The site poses a problem of mixed chemistry. Its helices present aliphatic and aromatic side chains among exposed carboxylates, and beside them runs an extended N-terminal segment, so a binder has to cover greasy surface without stranding the polar groups around it. The target is a probable addiction module antidote protein from bacteria, possibly one domain of it, and the binder is a nanobody, numbered sequentially along its chain. All structures and binding effects here are computed estimates that no experiment has tested.

Target sequence: MAKKLHIDDLSDFDPAKLLKDDEDIAAYLTVVLEENDPALLAAALGDIAKAKGMTDIARATGLSREALYRALKPTAKPRFDTISRVCTALGVKLVAEPIHTH

Starting nanobody: QVQLVESGGGLVQPGGSLRLSCAASGFIDRRSLMYWVRQAPGKGPEWLSHMIVAIGFTKYTDSVKGRFTISRDNAKNTLYLQMNSLKPDDTAVYYCVATSLFSLSLLYWGQGTQVTVSS

Computed backbone of the complex, before any changes:
Amino acid sequence: MAKKLHIDDLSDFDPAKLLKDDEDIAAYLTVVLEENDPALLAAALGDIAKAKGMTDIARATGLSREALYRALKPTAKPRFDTISRVCTALGVKLVAEPIHTH
Amino acid sequence: QVQLVESGGGLVQPGGSLRLSCAASGFIDRRSLMYWVRQAPGKGPEWLSHMIVAIGFTKYTDSVKGRFTISRDNAKNTLYLQMNSLKPDDTAVYYCVATSLFSLSLLYWGQGTQVTVSS
Repeated sequence: MAKKLHIDDLSDFDPAKLLKDDEDIAAYLTVVLEENDPALLAAALGDIAKAKGMTDIARATGLSREALYRALKPTAKPRFDTISRVCTALGVKLVAEPIHTH
Repeated sequence: QVQLVESGGGLVQPGGSLRLSCAASGFIDRRSLMYWVRQAPGKGPEWLSHMIVAIGFTKYTDSVKGRFTISRDNAKNTLYLQMNSLKPDDTAVYYCVATSLFSLSLLYWGQGTQVTVSS
């Protein structure tokens, strides 16, 4: 007899870790960036950085883990150079498109 | 606020097919990631497939690639999993999961639907 699964048994599931490679991360961030909302971008980068390992991302960006956490909170307003360094550490580059080309 | 309800599970013979549905009530942000996850008896949860809703980006775990297809009907706000060439090893409770771009740690889970593949 199959036993029903409690939601608590699923607490180890972390969707951010299923952004497995640079392609996944780039696709996700493209959607986030199209919303033109810096707070949303900071929160998305924070979730991805936590899933990939905050220590490794901090090292790659040259920031302390604490500074990176503060910069990528949902209410944060990080500097653009911080955003750019995090994207680079995640294997993603930012490019511009004209607003009228969709 | 968001509720997810899975349906379409049941008993099927090996080699058969089923289509699971996940009806969403409430607002699903177009930026959401939606997932199919299963848990077989005595095993931990297994991610099967996901979709980034806004762009239709999809991925599959190797064990279901080529056999399962994730899709969405935007008009019905419903996520589907078409399962073909079912094997006894596919026996599990299947869950629909959604998250938003505001926080990937904020998850909405369905109640699950049982799929049993047996003679």

At the outset, the nanobody's Y35, V37, W47 and W109 surround target F13. CDR2 lies along the helix running from target E23 to V31, CDR3 reaches target P15, Y28 and L40, and the CDR1 arginines R30 and R31 pair with target E35.

Trial 1, L107F in CDR3, is predicted to leave binding about the same. Leucine rests on target P15, and the ring reaches F13 as well. Elsewhere, binder L101 loses target Y28 and binder F102 loses target L40, which may cancel the gain.

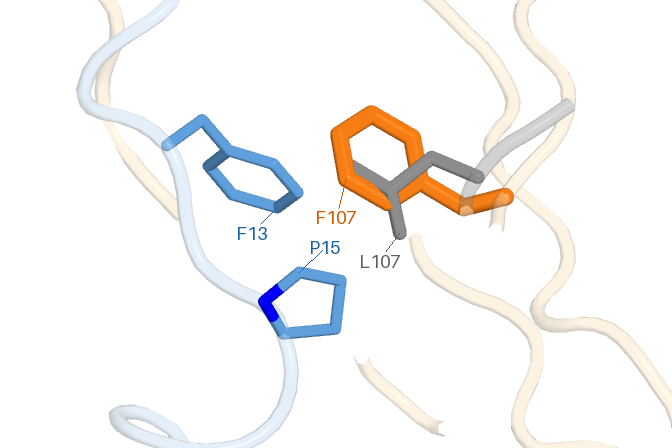
L107F beside target F13 and P15, with the old side chain gray, the new one orange and target residues blue. Each close-up shows one of several predicted models, with close polar atoms joined by dashes; the text goes by what most predictions agree on, which may be fewer bonds.

Trial 2, L104R in CDR3, is about level by the score. The leucine's nonpolar contacts with target A16 and Y28 give way to a salt bridge with target D14. In CDR1, R30 gains a bridge to target E34 while R31 loses its bridge to E35. It looks like an even trade.

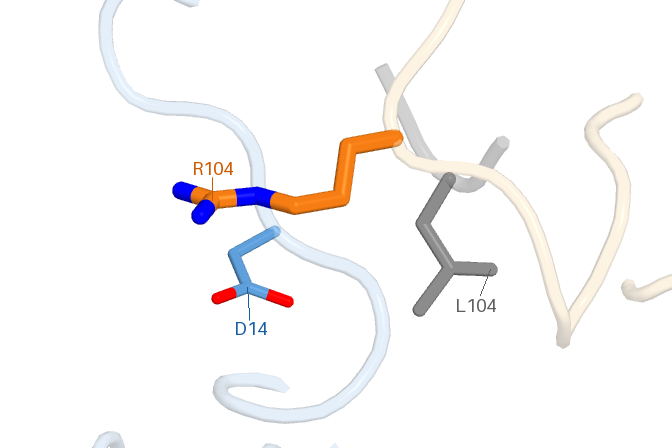
L104R near target D14, with the old binder laid onto the new pose.

Trial 3, S103T, has a neutral predicted effect. This CDR3 serine only grazes target D47, and threonine makes no lasting contact, so the added methyl apparently has nothing to cover.

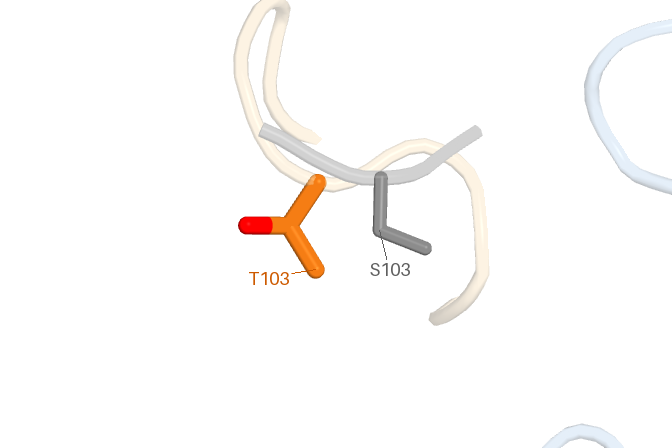
S103T, with the old binder laid onto the new pose and no target residue close enough to draw.

Trial 4 combines R30G, L33W and F57S, and is predicted to bind about as well as the start. Tryptophan extends position 33 in CDR1 from target Y28 to L19 and D24. However, glycine gives up the bridge to target E35, and the CDR2 serine merely brushes target E23, where phenylalanine covered E23, D24 and A27. The pose shifts, and the individual effects cannot be separated.

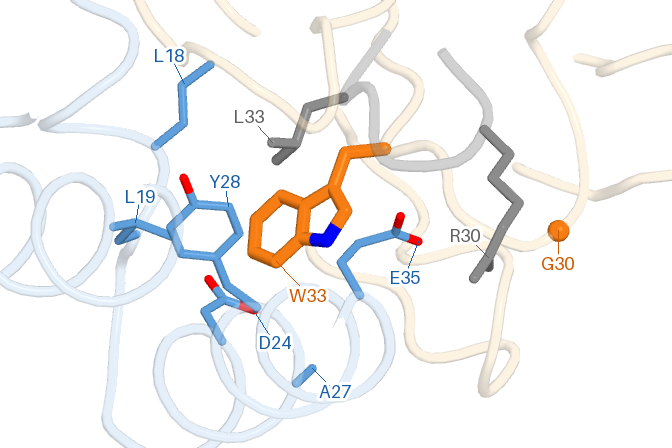
L33W and R30G with target L18, L19, D24, A27, Y28 and E35.

Trial 5, R30Q with S100K, is about as likely to bind, by the model. Glutamine drops the salt bridge to target E35, and neither serine nor lysine at CDR3 position 100 engages the target. Losing that bridge twice without a net penalty suggests it is dispensable.

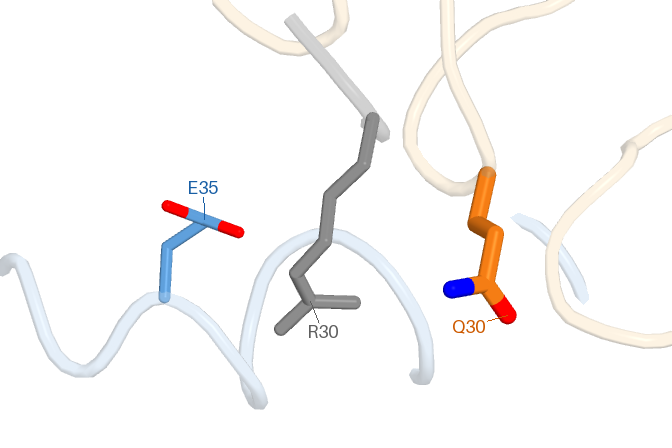
R30Q near target E35.

Trial 6, F102L with S103R in CDR3, leaves predicted binding essentially unchanged. Leucine keeps the phenylalanine's contact with target L40, so a ring seems unnecessary for it. The arginine finds no steady partner, although the serine was near target D47.

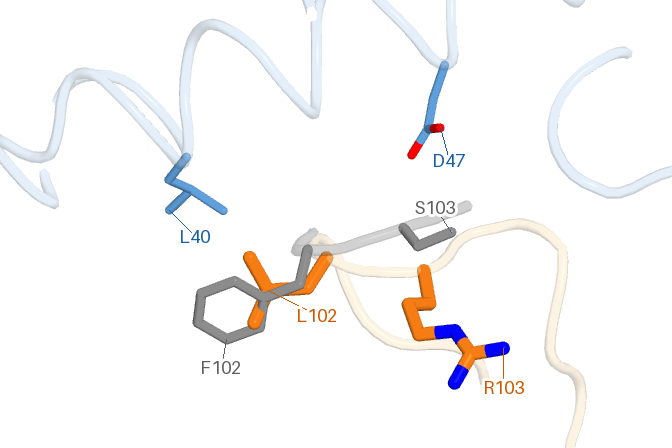
F102L and S103R with target L40 and D47.

Trial 7 brings together Y35R, I55T and L101S, and is predicted to weaken binding. Before, Y35 in CDR1 touches target F13, P15 and L18 and hydrogen-bonds to the P15 backbone, I55 in CDR2 meets target V31, and L101 in CDR3 covers target Y28, V32 and L40. The model cannot place the variant reliably, so its contacts are unknown. Making three nonpolar contact points polar at once is a plausible cause.

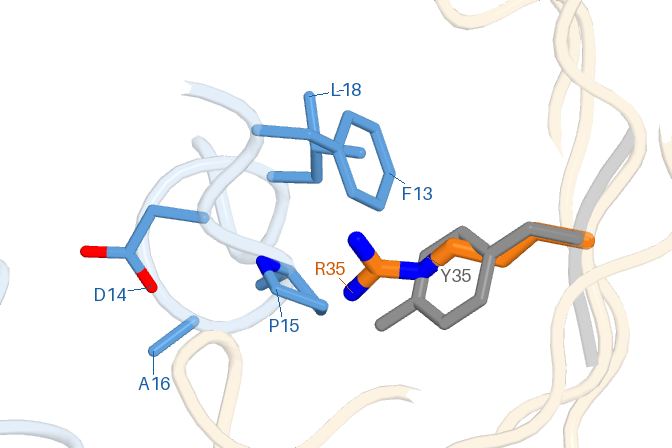
Y35R with target F13, D14, P15, A16 and L18, the variant laid onto the earlier design's pose.

Trial 8 takes Y35R alone, and the predicted effect is neutral. Arginine keeps target F13 but loses P15, L18 and the hydrogen bond, and the pose shifts. The previous loss therefore seems to need I55T, L101S or both, perhaps in concert with the arginine.

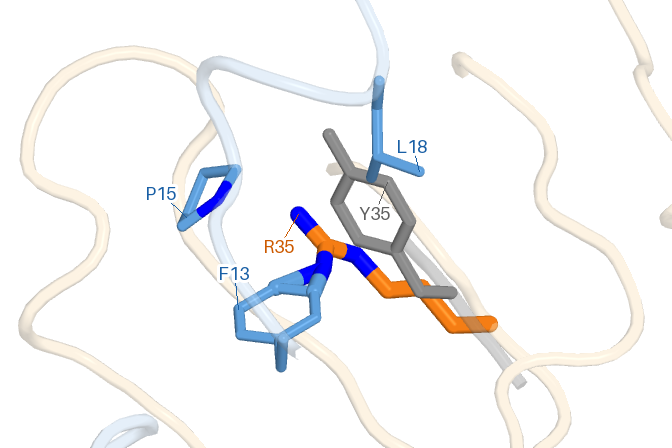
Y35R with target F13, P15 and L18.

Trial 9, L107I, is predicted to strengthen binding and becomes the best design so far. Both isomers touch target P15, but the neighbors change: binder V97 now meets target F13, T99 meets P15, and F102 meets E35. Since phenylalanine brought no net gain here, shape may matter more than size. Isoleucine branches at the beta carbon and favors an extended backbone, which could seat CDR3 more closely.

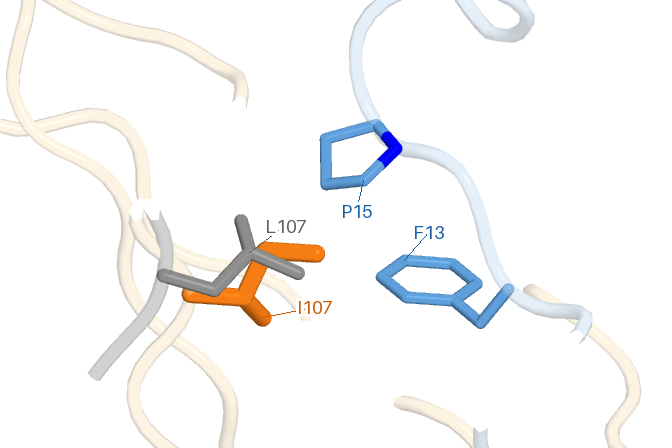
L107I with target F13 and P15.

Trial 10, L101Y, is predicted to bind much like the L107I design. In that design, L101 touches target Y28, V31 and V32, and its backbone hydrogen-bonds to Y28. Tyrosine keeps this bond and the V31 contact and adds a hydrogen bond to target E35, but no longer lies against Y28 or V32. The polar gain may simply offset the lost nonpolar cover.

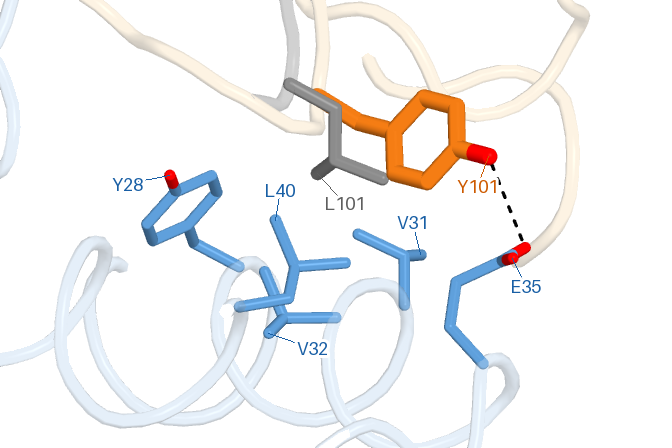
L101Y with target Y28, V31, V32, E35 and L40.

Trial 11, combining F57H, F102Y and L106W, is superior by the score, and all three mutations are carried forward. Histidine covers target E23, D24 and A27 as phenylalanine did, and adds a hydrogen bond to D24, suiting this acidic stretch. Y102 keeps target L40 but loses E35. In CDR3, where L106 had no steady partner, tryptophan spreads across target K4, L5 and H6. The hydrogen bond and the newly covered strand are both plausible contributors, but neither is tested alone.

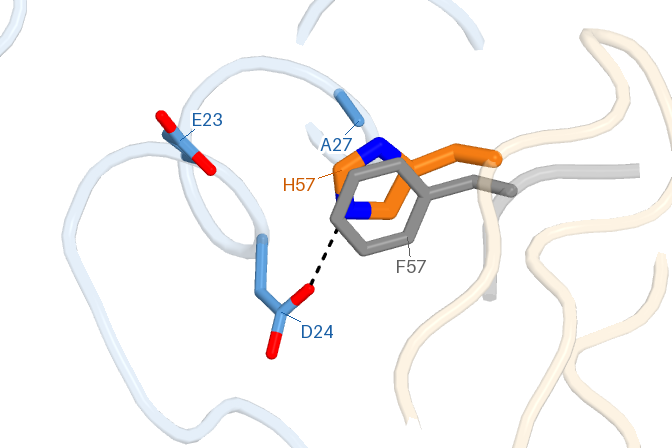
F57H with target E23, D24 and A27.

Trial 12, L101I, is predicted to bind far better and becomes the best design so far. Isoleucine keeps the backbone hydrogen bond to target Y28 and the contacts with Y28, V31 and E35, while giving up V32 and L40. Its own contacts thus shrink and do not explain the gain. Farther off, binder Y35 regains target F13 and P15, and V37 regains F13, though W47 loses it. Beta branching may again help to position the loop.

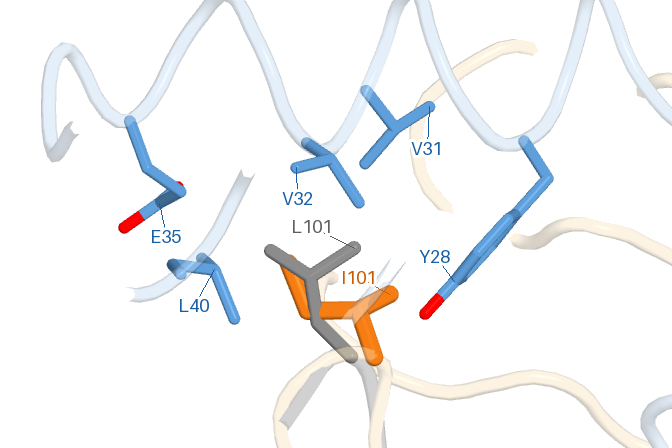
L101I with target Y28, V31, V32, E35 and L40.

Trial 13 makes L33I, L104W and Y108Q, and the predicted effect is strongly negative. Position 33 still touches target Y28. W104 keeps the leucine's contacts with target P15, A16 and Y28, adding L19 and a hydrogen bond to Y28. Glutamine at CDR3 position 108 loses the tyrosine's hold on target A2 and K4, and framework V2 and L4 also let go of A2. Release of the target's N-terminus could explain the drop, as could strain from the bulky tryptophan.

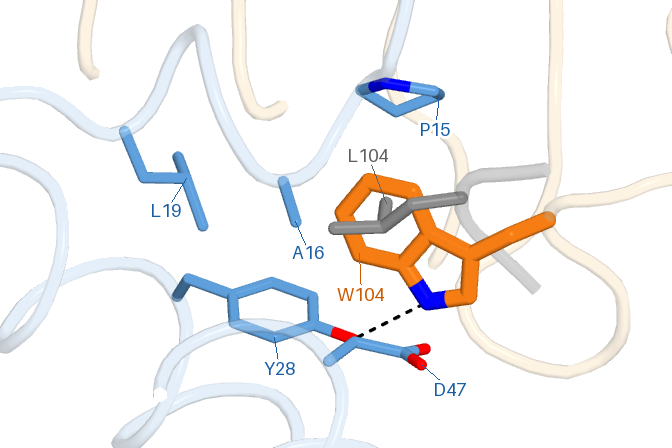
L104W with target P15, A16, L19, Y28 and D47.

Trial 14 pairs L33I with S103D and is more likely to bind, by the model, so both are kept. Isoleucine meets target Y28 as leucine did, and neither residue at 103 makes steady contact. The contacts offer no explanation, and the credit cannot be divided. The result does point to L104W or Y108Q, rather than L33I, as the source of the previous loss.

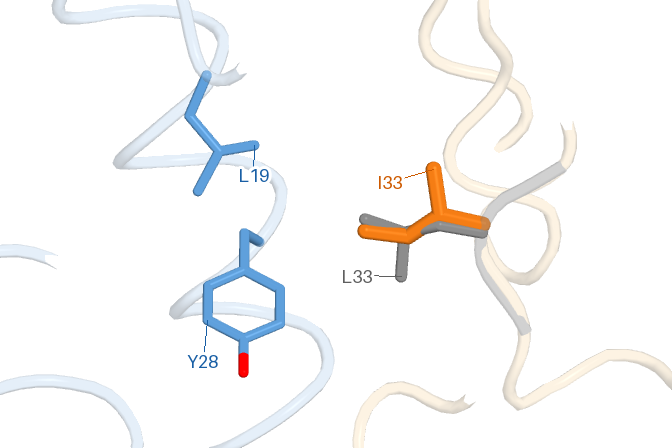
L33I with target L19 and Y28.

Trial 15, D29F in CDR1, is inferior by the score. Neither side chain engages the target, so any effect is probably indirect. Binder L4, L104 and S105 lose target A2, P15 and H6 respectively, although Y35 regains P15. Binder D103 also comes close to the like-charged target D47.

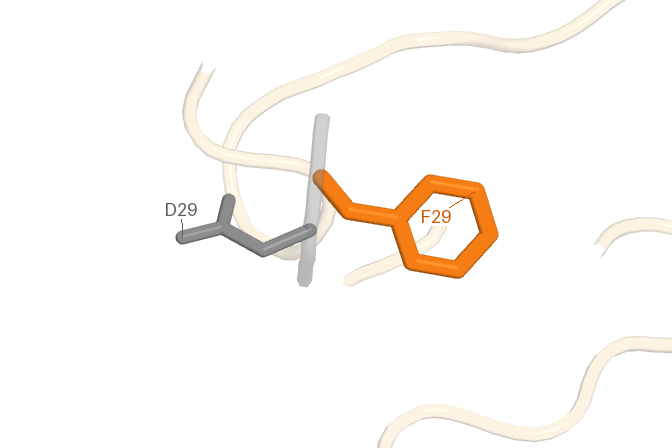
D29F, with no target residue close enough to draw.

Trial 16, I55V in CDR2, makes no appreciable difference to predicted binding and is not kept. Valine holds target V31 but no longer reaches A27, suggesting that the isoleucine's extra carbon adds little.

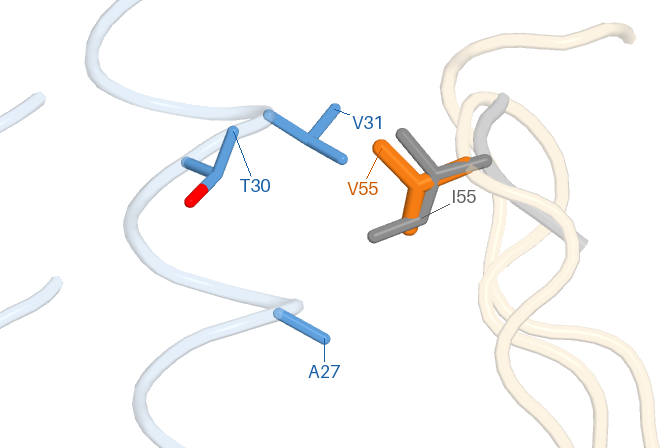
I55V with target A27, T30 and V31.

The best design overall comes from trial 14 and carries L33I, F57H, L101I, F102Y, S103D, L106W and L107I. It is predicted to bind far better than the start, with a confidently modeled interface.

Final nanobody: QVQLVESGGGLVQPGGSLRLSCAASGFIDRRSIMYWVRQAPGKGPEWLSHMIVAIGHTKYTDSVKGRFTISRDNAKNTLYLQMNSLKPDDTAVYYCVATSIYDLSWIYWGQGTQVTVSS

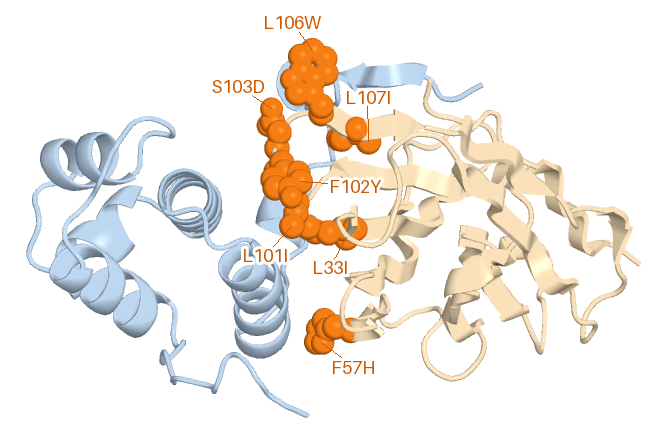
The final complex, with the target pale blue, the binder pale orange and side chains that differ from the start as orange spheres.

The predictions favor a binder that covers two nonpolar patches and pairs with the target's N-terminal strand. Around target F13 and P15, the final design uses Y35, V37, V97, T99, I107 and W109. Around target Y28 and V31, it uses aliphatic residues at 33, 52, 55, 101 and 104. The clearest preferences are for isoleucine at 101 and 107, each predicted to improve binding on its own, where an aromatic ring does not.

Along the strand, the backbones of binder S105, I107 and W109 hydrogen-bond to target I7, L5 and K3, while the rings of W106 and Y108 cover nearby side chains. At the acidic rim, polar partners fit: H50 and H57 for target D24, K59 for D21 and E23, and R31 and Y102 for E35. Support for H57, Y102 and W106 comes only as a group.

The predictions argue against making 35, 55 and 101 polar together, combining tryptophan at 104 with glutamine at 108, or placing phenylalanine at 29. Extra positive charge brings no predicted benefit where it is tried, despite the target's many carboxylates.